The target is a hemerythrin-like domain-containing protein from Bacillales.

Target sequence: MSGPSLKKRDAHSSIHEAALNEARELRELFGKFLHEDQKEKATQVVEITIEHWESRTLKHAESEEEGLYKEIVEENNEMEKTVIQLTRDHDLMRRIVGEMKERLQTKEPDERMIMLIDSLIIIDEIHNEDEMNNLLSNSE

Starting minibinder sequence: MTEEELEAQLKILREMRDILRARFGEEYRPVKRILDYINNNQGEPDFPGMVSRQYRLVIILLEASPGDTSEDIRLLREGWEEVEEVVR

The predicted pose of the binder on its target:
Amino acid sequence: MSGPSLKKRDAHSSIHEAALNEARELRELFGKFLHEDQKEKATQVVEITIEHWESRTLKHAESEEEGLYKEIVEENNEMEKTVIQLTRDHDLMRRIVGEMKERLQTKEPDERMIMLIDSLIIIDEIHNEDEMNNLLSNSE
Amino acid sequence: MTEEELEAQLKILREMRDILRARFGEEYRPVKRILDYINNNQGEPDFPGMVSRQYRLVIILLEASPGDTSEDIRLLREGWEEVEEVVR
């Protein structure tokens, strides 16, 4: 690994970890309000959580799909399968956020909402690891 | 994100920080966390949105807190009106 490549990879990883840490903080707060039966506050935290995933994490994902992923496949066609798999992760997250939004319109937050948020976090953890190990690793 | 887009976001973020510092100073605990957050998260494309979410979370936590936090909440909501103007 060269110095510039290592620094770029470290910066990319740091951005993703920061977003995950915020998602985890929101998840903990949601669990607290739900456990305390503070449903209005729990709802407010879910609204902020949905905004976080849509405006930060999934916006970043969209940028990757439209730029970085295409550039990598253009440079190395052998990466096409990996990029498709990583894009599938983003699609799953979009579907889960969609379910969160639909449920919030018709139901008070409950244990299903916890499962949806935990699923987003776990999928994103796996996705970020796969991206770093399988897409952004250099063959130097 | 282009360098031009990043600079625009950083300009907005700095203006939000300056407003908060002018209104509350550096040591008012509800805002100090937000100021620290701004300093630790430079470089993110959605910095104004991140600050907005943190600000709303501070108010949510104060509303849920025991004791009388109504004056803190009022001051924070007033401060947010000025900060929101910059984001728009």

Every structure and every verdict on binding here is a computed prediction, untested by experiment.

What happens when p.Ile60Phe puts an aromatic ring on helix 3 of the binder?

Result: The design is much less likely to bind than the start, by the model. Ile60 rests against the target's Phe33 and Gln44, whereas the phenylalanine variant has no reliable placement on the target. The ring may be too bulky for that space. The start remains the running best.

What if the binder gives up two charges, through p.Glu44Gln in a loop and p.Arg53Thr on helix 3?

Result: Predicted binding becomes far less likely, and neither mutation is kept. Glu44 touches target Ile15 and forms a salt bridge with target Arg56, while Gln44 only grazes Ser14. Arg53 lies along the target's Ile48, Glu51 and His52, pairing with the charge of Glu51. The short threonine instead meets target Glu22 and Leu26 as the binder shifts position. The two mutations' effects cannot be separated.

Can histidine stand in for that binder arginine, with p.Arg53His alone?

Result: By the model, this design is less likely to bind, so the start stands. His53 still touches target Ile48 and His52 and hydrogen-bonds to Glu22 and Glu51. Being shorter and mostly neutral, it probably cannot replace arginine's charge pairing with Glu51. Salt bridges from binder Glu44 to target Arg56 and from binder Glu63 to target Lys41 also disappear.

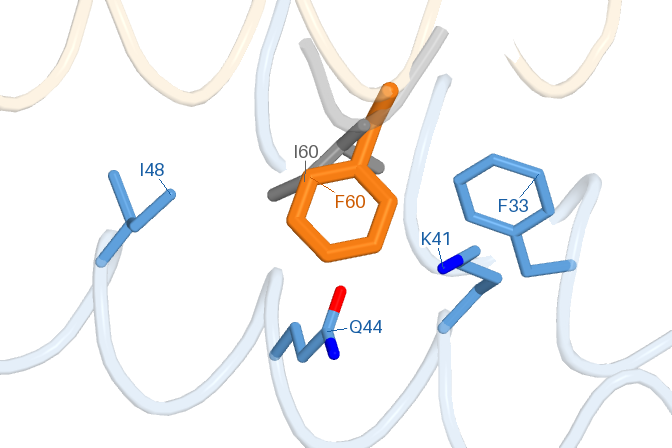
The p.Ile60Phe variant is laid onto the earlier pose, with the old side chain gray, the new one orange, and target Phe33, Lys41, Gln44 and Ile48 blue. These views use one predicted model apiece and draw its polar contacts as dashes; some don't hold up in repeat predictions, and the text doesn't count them.



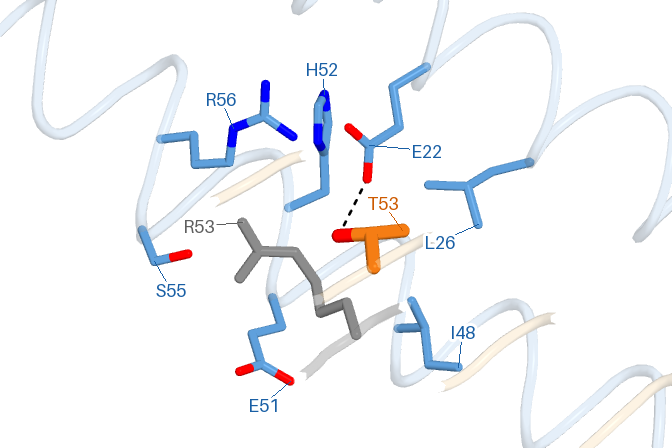
The p.Arg53Thr site is shown with target Glu22, Leu26, Ile48, Glu51 and His52.



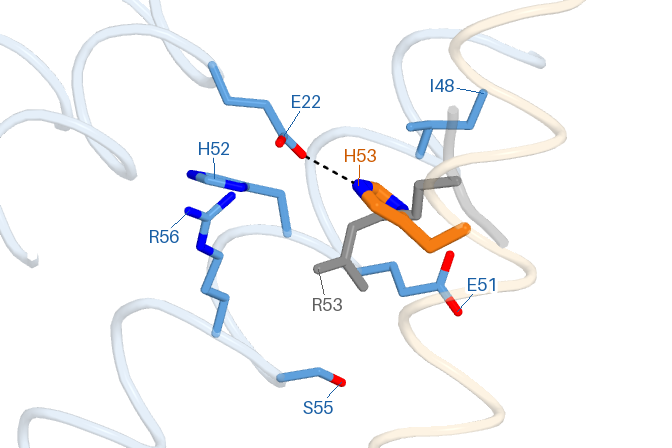
Target Glu22, Ile48, Glu51 and His52 are drawn around p.Arg53His.

How does the binder fare with p.Gly49Leu and p.Arg56Gln, both on helix 3?

Result: The model rates it much less likely to bind, and the pair is dropped. Gly49 has no lasting contact with the target, but binder Arg56 leans on target Ile48 and forms a salt bridge with Glu51. Losing that charge could matter, as could adding bulk at position 49. With no dependable structure for the complex, the cause stays open.

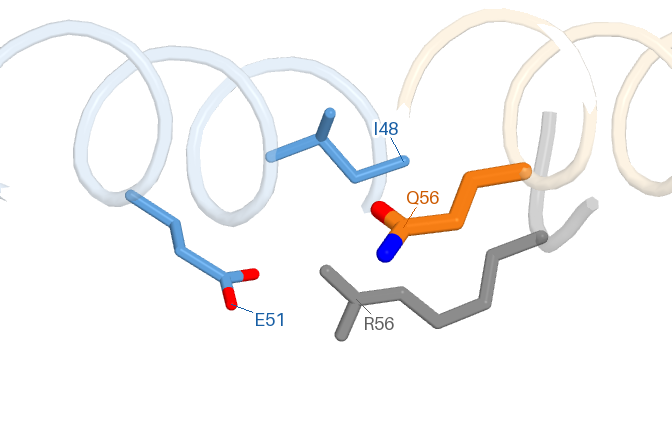
The binder's p.Arg56Gln appears beside target Ile48 and Glu51.

Suppose two binder charges are reversed, with p.Glu44Arg and p.Arg53Asp. What follows?

Result: Binding is far less likely in the model, which cannot place this design with confidence. Originally Glu44 pairs with target Arg56, and Arg53 with target Glu51. In that arrangement, each reversal would bring like charges together, so repulsion is a reasonable inference at either site. The running best is unchanged.

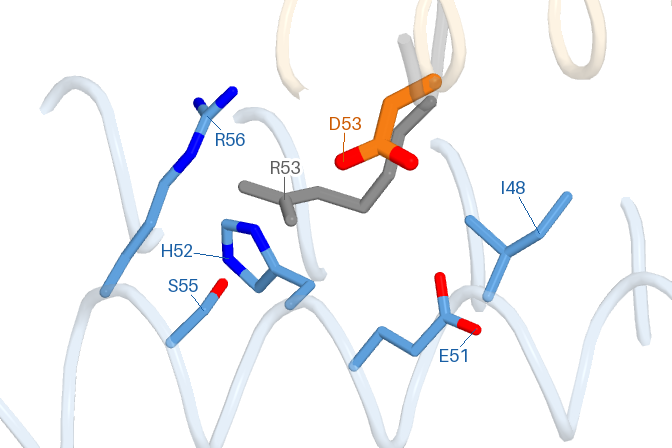
The p.Arg53Asp site is shown among target Ile48, Glu51, His52, Ser55 and Arg56.

What about two hydrophobic neighbours on the binder's helix 3, p.Arg53Phe and p.Gln54Ile?

Result: This design is much less likely to bind, by the model, and is set aside. Gln54 only brushes target Glu22, while Arg53 supplies both packing and a salt bridge. No trustworthy pose emerges for their replacements. Two oily side chains may be poor company for the target's acidic Glu22 and Glu51, though neither mutation is tested alone.

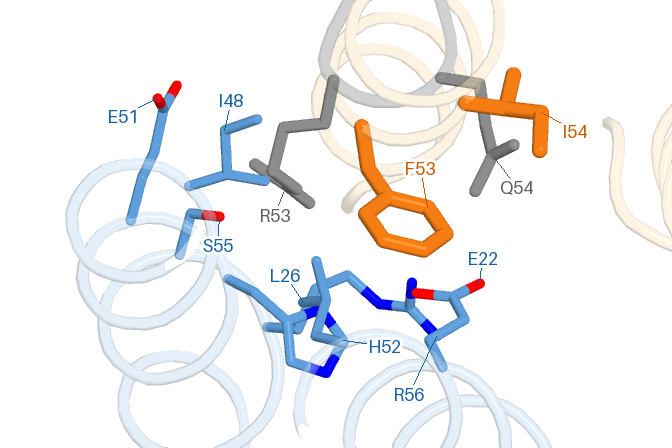
Both p.Arg53Phe and p.Gln54Ile are drawn with target Glu22, Leu26, Ile48, Glu51 and His52.

Over on helix 2 of the binder, what does p.Arg29Tyr do?

Result: The design is more likely to bind, by the model, and becomes the running best. Arg29 has no consistent partner on the target, whereas Tyr29 lies against target Glu25. On helix 3, binder Leu57 also gains contact with target Leu29. The benefit may come from this added packing or from removing the arginine.

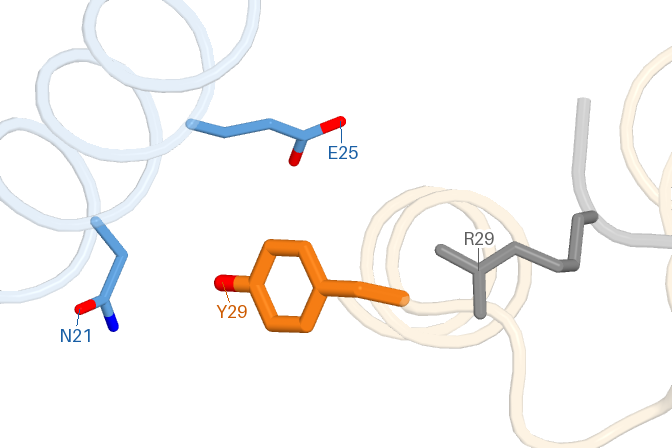
The p.Arg29Tyr site appears near target Asn21 and Glu25, with the old binder laid onto the new pose.

With Tyr29 in place, what comes of p.Leu35Asn on binder helix 2 and p.Val87Ile on helix 4?

Result: The predicted likelihood of binding rises, and both mutations join the running best. Neither position holds a steady contact with the target, before or after. Elsewhere, binder Arg33 now settles against target Glu22. A small adjustment of helix 2 is conceivable, but the contacts do not reveal which mutation matters or how.

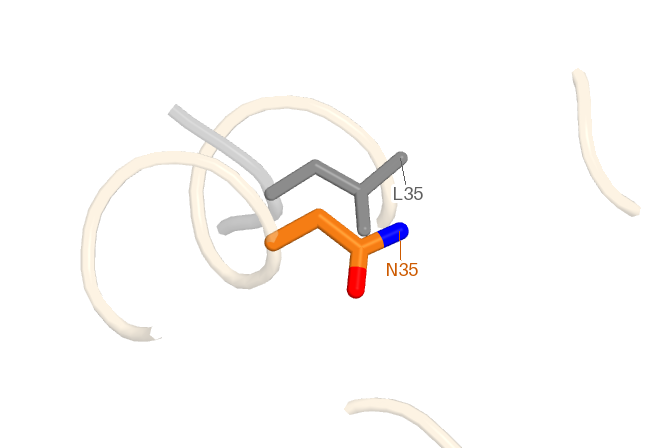
The p.Leu35Asn site is shown, with no target residue near enough to draw.

Does it matter if p.Tyr29Gln trades the binder's ring for an amide?

Result: By the model, the design is about as likely to bind as the running best, which keeps its tyrosine. Gln29 preserves the packing against target Glu25 and adds a hydrogen bond to it. The ring therefore seems dispensable. The extra bond brings no evident gain, perhaps because polar groups must give up bonds with water to pair with each other.

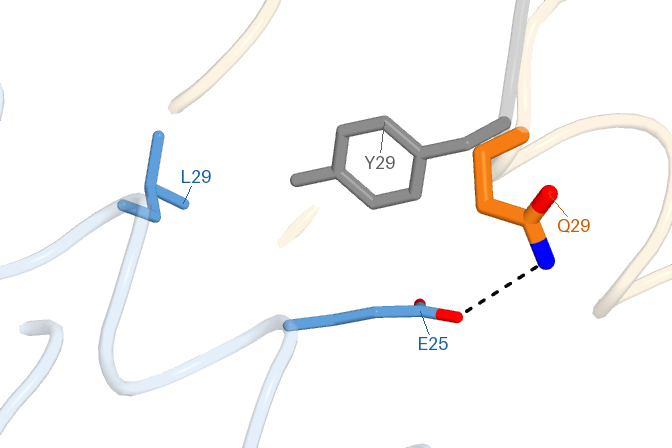
Target Glu25 and Leu29 are drawn beside the binder's p.Tyr29Gln.

And if the same position takes a flexible, nonpolar side chain, through p.Tyr29Met?

Result: The modelled chance of binding is essentially unchanged, and Tyr29 stays. Met29 makes only glancing contact with target Glu25, yet does about as well as tyrosine or glutamine. Close packing on Glu25 is thus an incomplete explanation for this position. What these three share, unlike the original arginine, is a lack of charge.

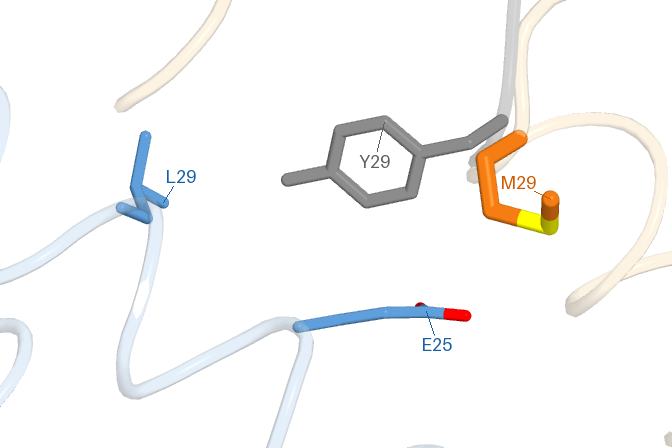
The binder's p.Tyr29Met is shown with target Glu25 and Leu29.

What happens when p.Tyr29Gln comes together with p.Asp36Glu, also on binder helix 2?

Result: This combination is more likely to bind, by the model, and is carried forward as the running best. Gln29 again adds a hydrogen bond to the packing that tyrosine makes with target Glu25. Position 36 has no stable target contact with either acid. Since Gln29 alone makes little difference, the comparison points to Glu36, at least alongside Gln29. The contacts do not explain this, although glutamate generally suits a helix better than aspartate.

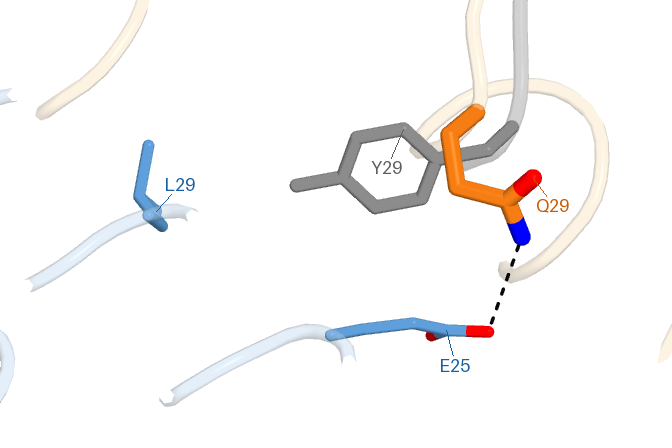
The p.Tyr29Gln mutation in this design appears with target Glu25 and Leu29.

How do two lysines fare, p.Arg33Lys on binder helix 2 and p.Ala64Lys on helix 3?

Result: The model finds binding less likely, so neither is retained. Arg33 touches target Glu22 and forms a salt bridge with Glu25, while Lys33 bridges to both. Lys64 keeps alanine's contact with target Phe33, reaches Lys41 and hydrogen-bonds to Gln38. However, binder Gln29, Tyr37 and Ile60 lose their packing against target Glu25, Glu22 and Lys41, respectively. Gains at the mutated sites may be outweighed by losses around them.

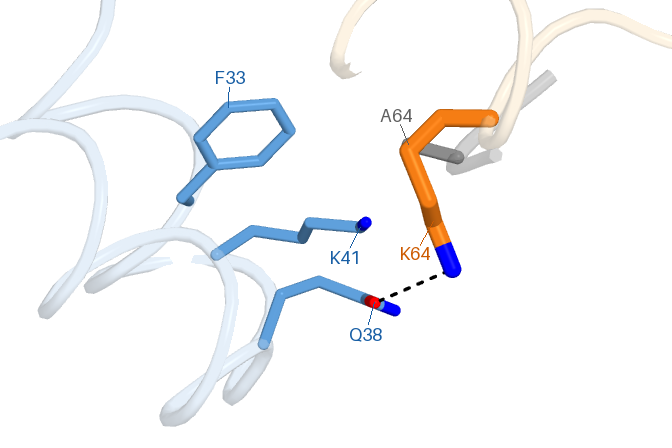
The p.Ala64Lys site is drawn with target Phe33, Gln38 and Lys41.

What if binder position 33 stays long but turns neutral, with p.Arg33Met?

Result: Binding is predicted to be far less likely, and Arg33 stays. Methionine touches target Glu25 but cannot form arginine's salt bridge with it, and the contact with Glu22 is gone. Binder Gln29 also loses its hydrogen bond to Glu25, and binder Tyr37 its packing on Glu22. A positive charge here seems to help hold helix 2 against this acidic patch.

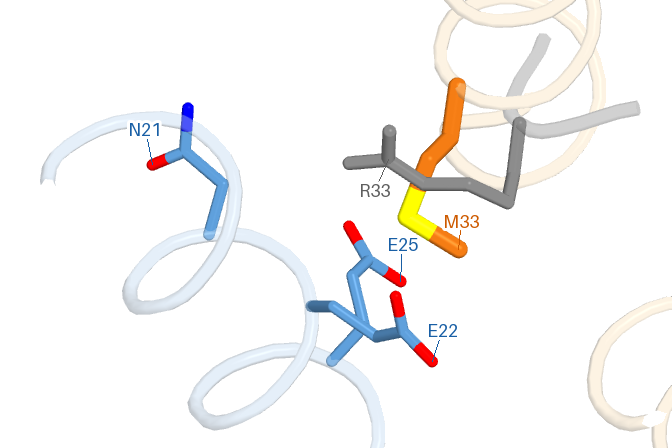
Target Asn21, Glu22 and Glu25 are shown around p.Arg33Met.

Can an aliphatic side chain serve at binder position 53, as in p.Arg53Leu?

Result: The design is much less likely to bind, by the model, and is not kept. In the running best, Arg53 lies along target Ile48, Glu51 and His52 and hydrogen-bonds to Ser55. Leucine keeps the packing but cannot make that bond. Binder Asp46 also loses its bond to Ser55, and binder Met50 and Arg56 lose packing, despite new polar contacts elsewhere. As with the other replacements here, arginine's reach and charged tip appear hard to match.

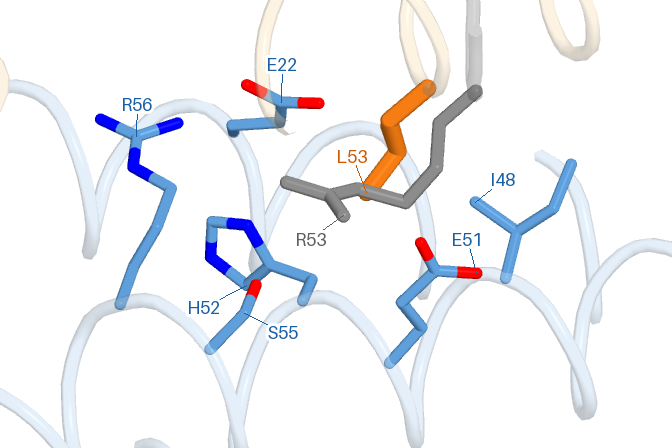
The p.Arg53Leu site appears among target Ile48, Glu51, His52 and Ser55.

What does reversing a charge in the binder's loop do, with p.Asp46Lys?

Result: The computed likelihood of binding falls steeply, leaving the running best as it is. Asp46 hydrogen-bonds to target Ser55, whereas Lys46 finds no steady partner, and binder Met50 comes away from target Arg56. Lysine's side chain cannot accept a hydrogen bond and may be repelled by that arginine. New hydrogen bonds from binder Tyr37 and Gln54 apparently do not compensate.

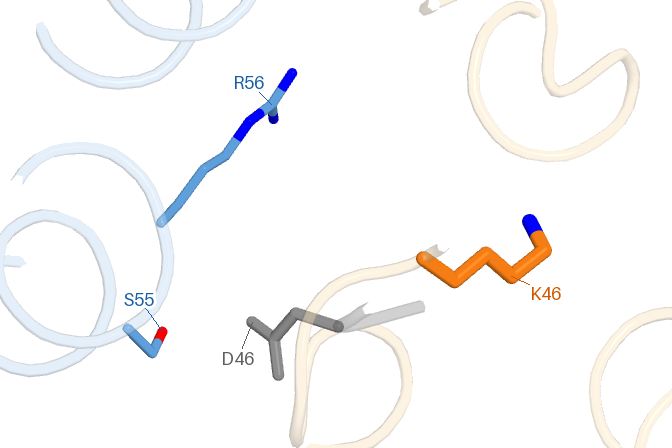
The binder's p.Asp46Lys is drawn with target Ser55 and Arg56.

What if one side chain on binder helix 3 shrinks and another grows, through p.Arg56Val and p.Ile60Tyr?

Result: By the model, this design is far less likely to bind, and both mutations are discarded. Val56 still touches target Ile48 but gives up the salt bridge with Glu51. Tyr60 keeps isoleucine's contacts with target Phe33, Lys41 and Gln44, adds Leu29 and Val45, and hydrogen-bonds to Gln44. Meanwhile, binder Gln29 lets go of target Glu25. The lost charge, the larger ring or both could be responsible.

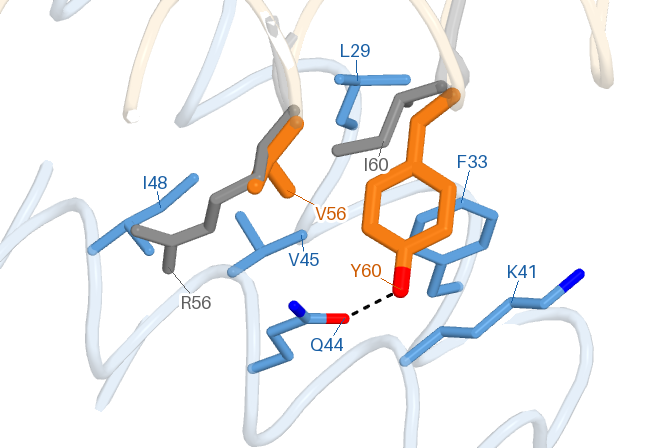
Both p.Ile60Tyr and p.Arg56Val are shown with target Leu29, Phe33, Lys41, Gln44, Val45 and Ile48, with the old binder laid onto the new pose.

The best design overall carries p.Arg29Gln, p.Leu35Asn, p.Asp36Glu and p.Val87Ile, and the model rates it far more likely to bind than the start.

Its sequence: MTEEELEAQLKILREMRDILRARFGEEYQPVKRINEYINNNQGEPDFPGMVSRQYRLVIILLEASPGDTSEDIRLLREGWEEVEEVIR

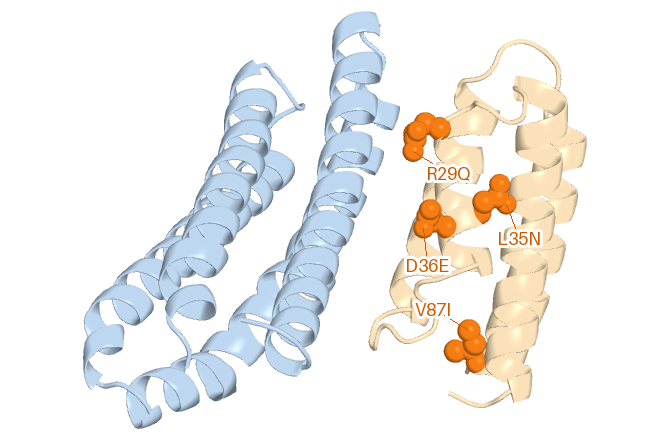
The whole final complex has the target in pale blue and the binder in pale orange, with side chains that differ from the start as orange spheres.

So what does this target want from a binder? Along binder helix 3, the predictions favor aliphatic side chains: Leu57 against target Leu26 and Ile48, Leu61 against Leu29, and Ile60 and Ala64 against Phe33. Around them they favor long, charged residues, with Arg53 reaching target Glu51, His52 and Ser55, binder Arg56 pairing with target Glu51, and Glu63 with target Lys41. Nearby, binder Asp46 accepts a hydrogen bond from target Ser55, and Met50 rests on target Arg56.

On binder helix 2, they favor Arg33 and Tyr37 facing the target's acidic patch of Glu22 and Glu25, with an uncharged residue at position 29. Binder Asn35, Glu36 and Ile87 belong to the favored design without steadily touching the target. The predictions argue against replacing Arg53, removing the charge at position 33 or reversing it at 46. Designs with an aromatic ring at 60 or without arginine at 56 also fare poorly, though position 56 is never changed alone. Extra contacts at one site offer little predicted benefit when the surrounding contacts come apart.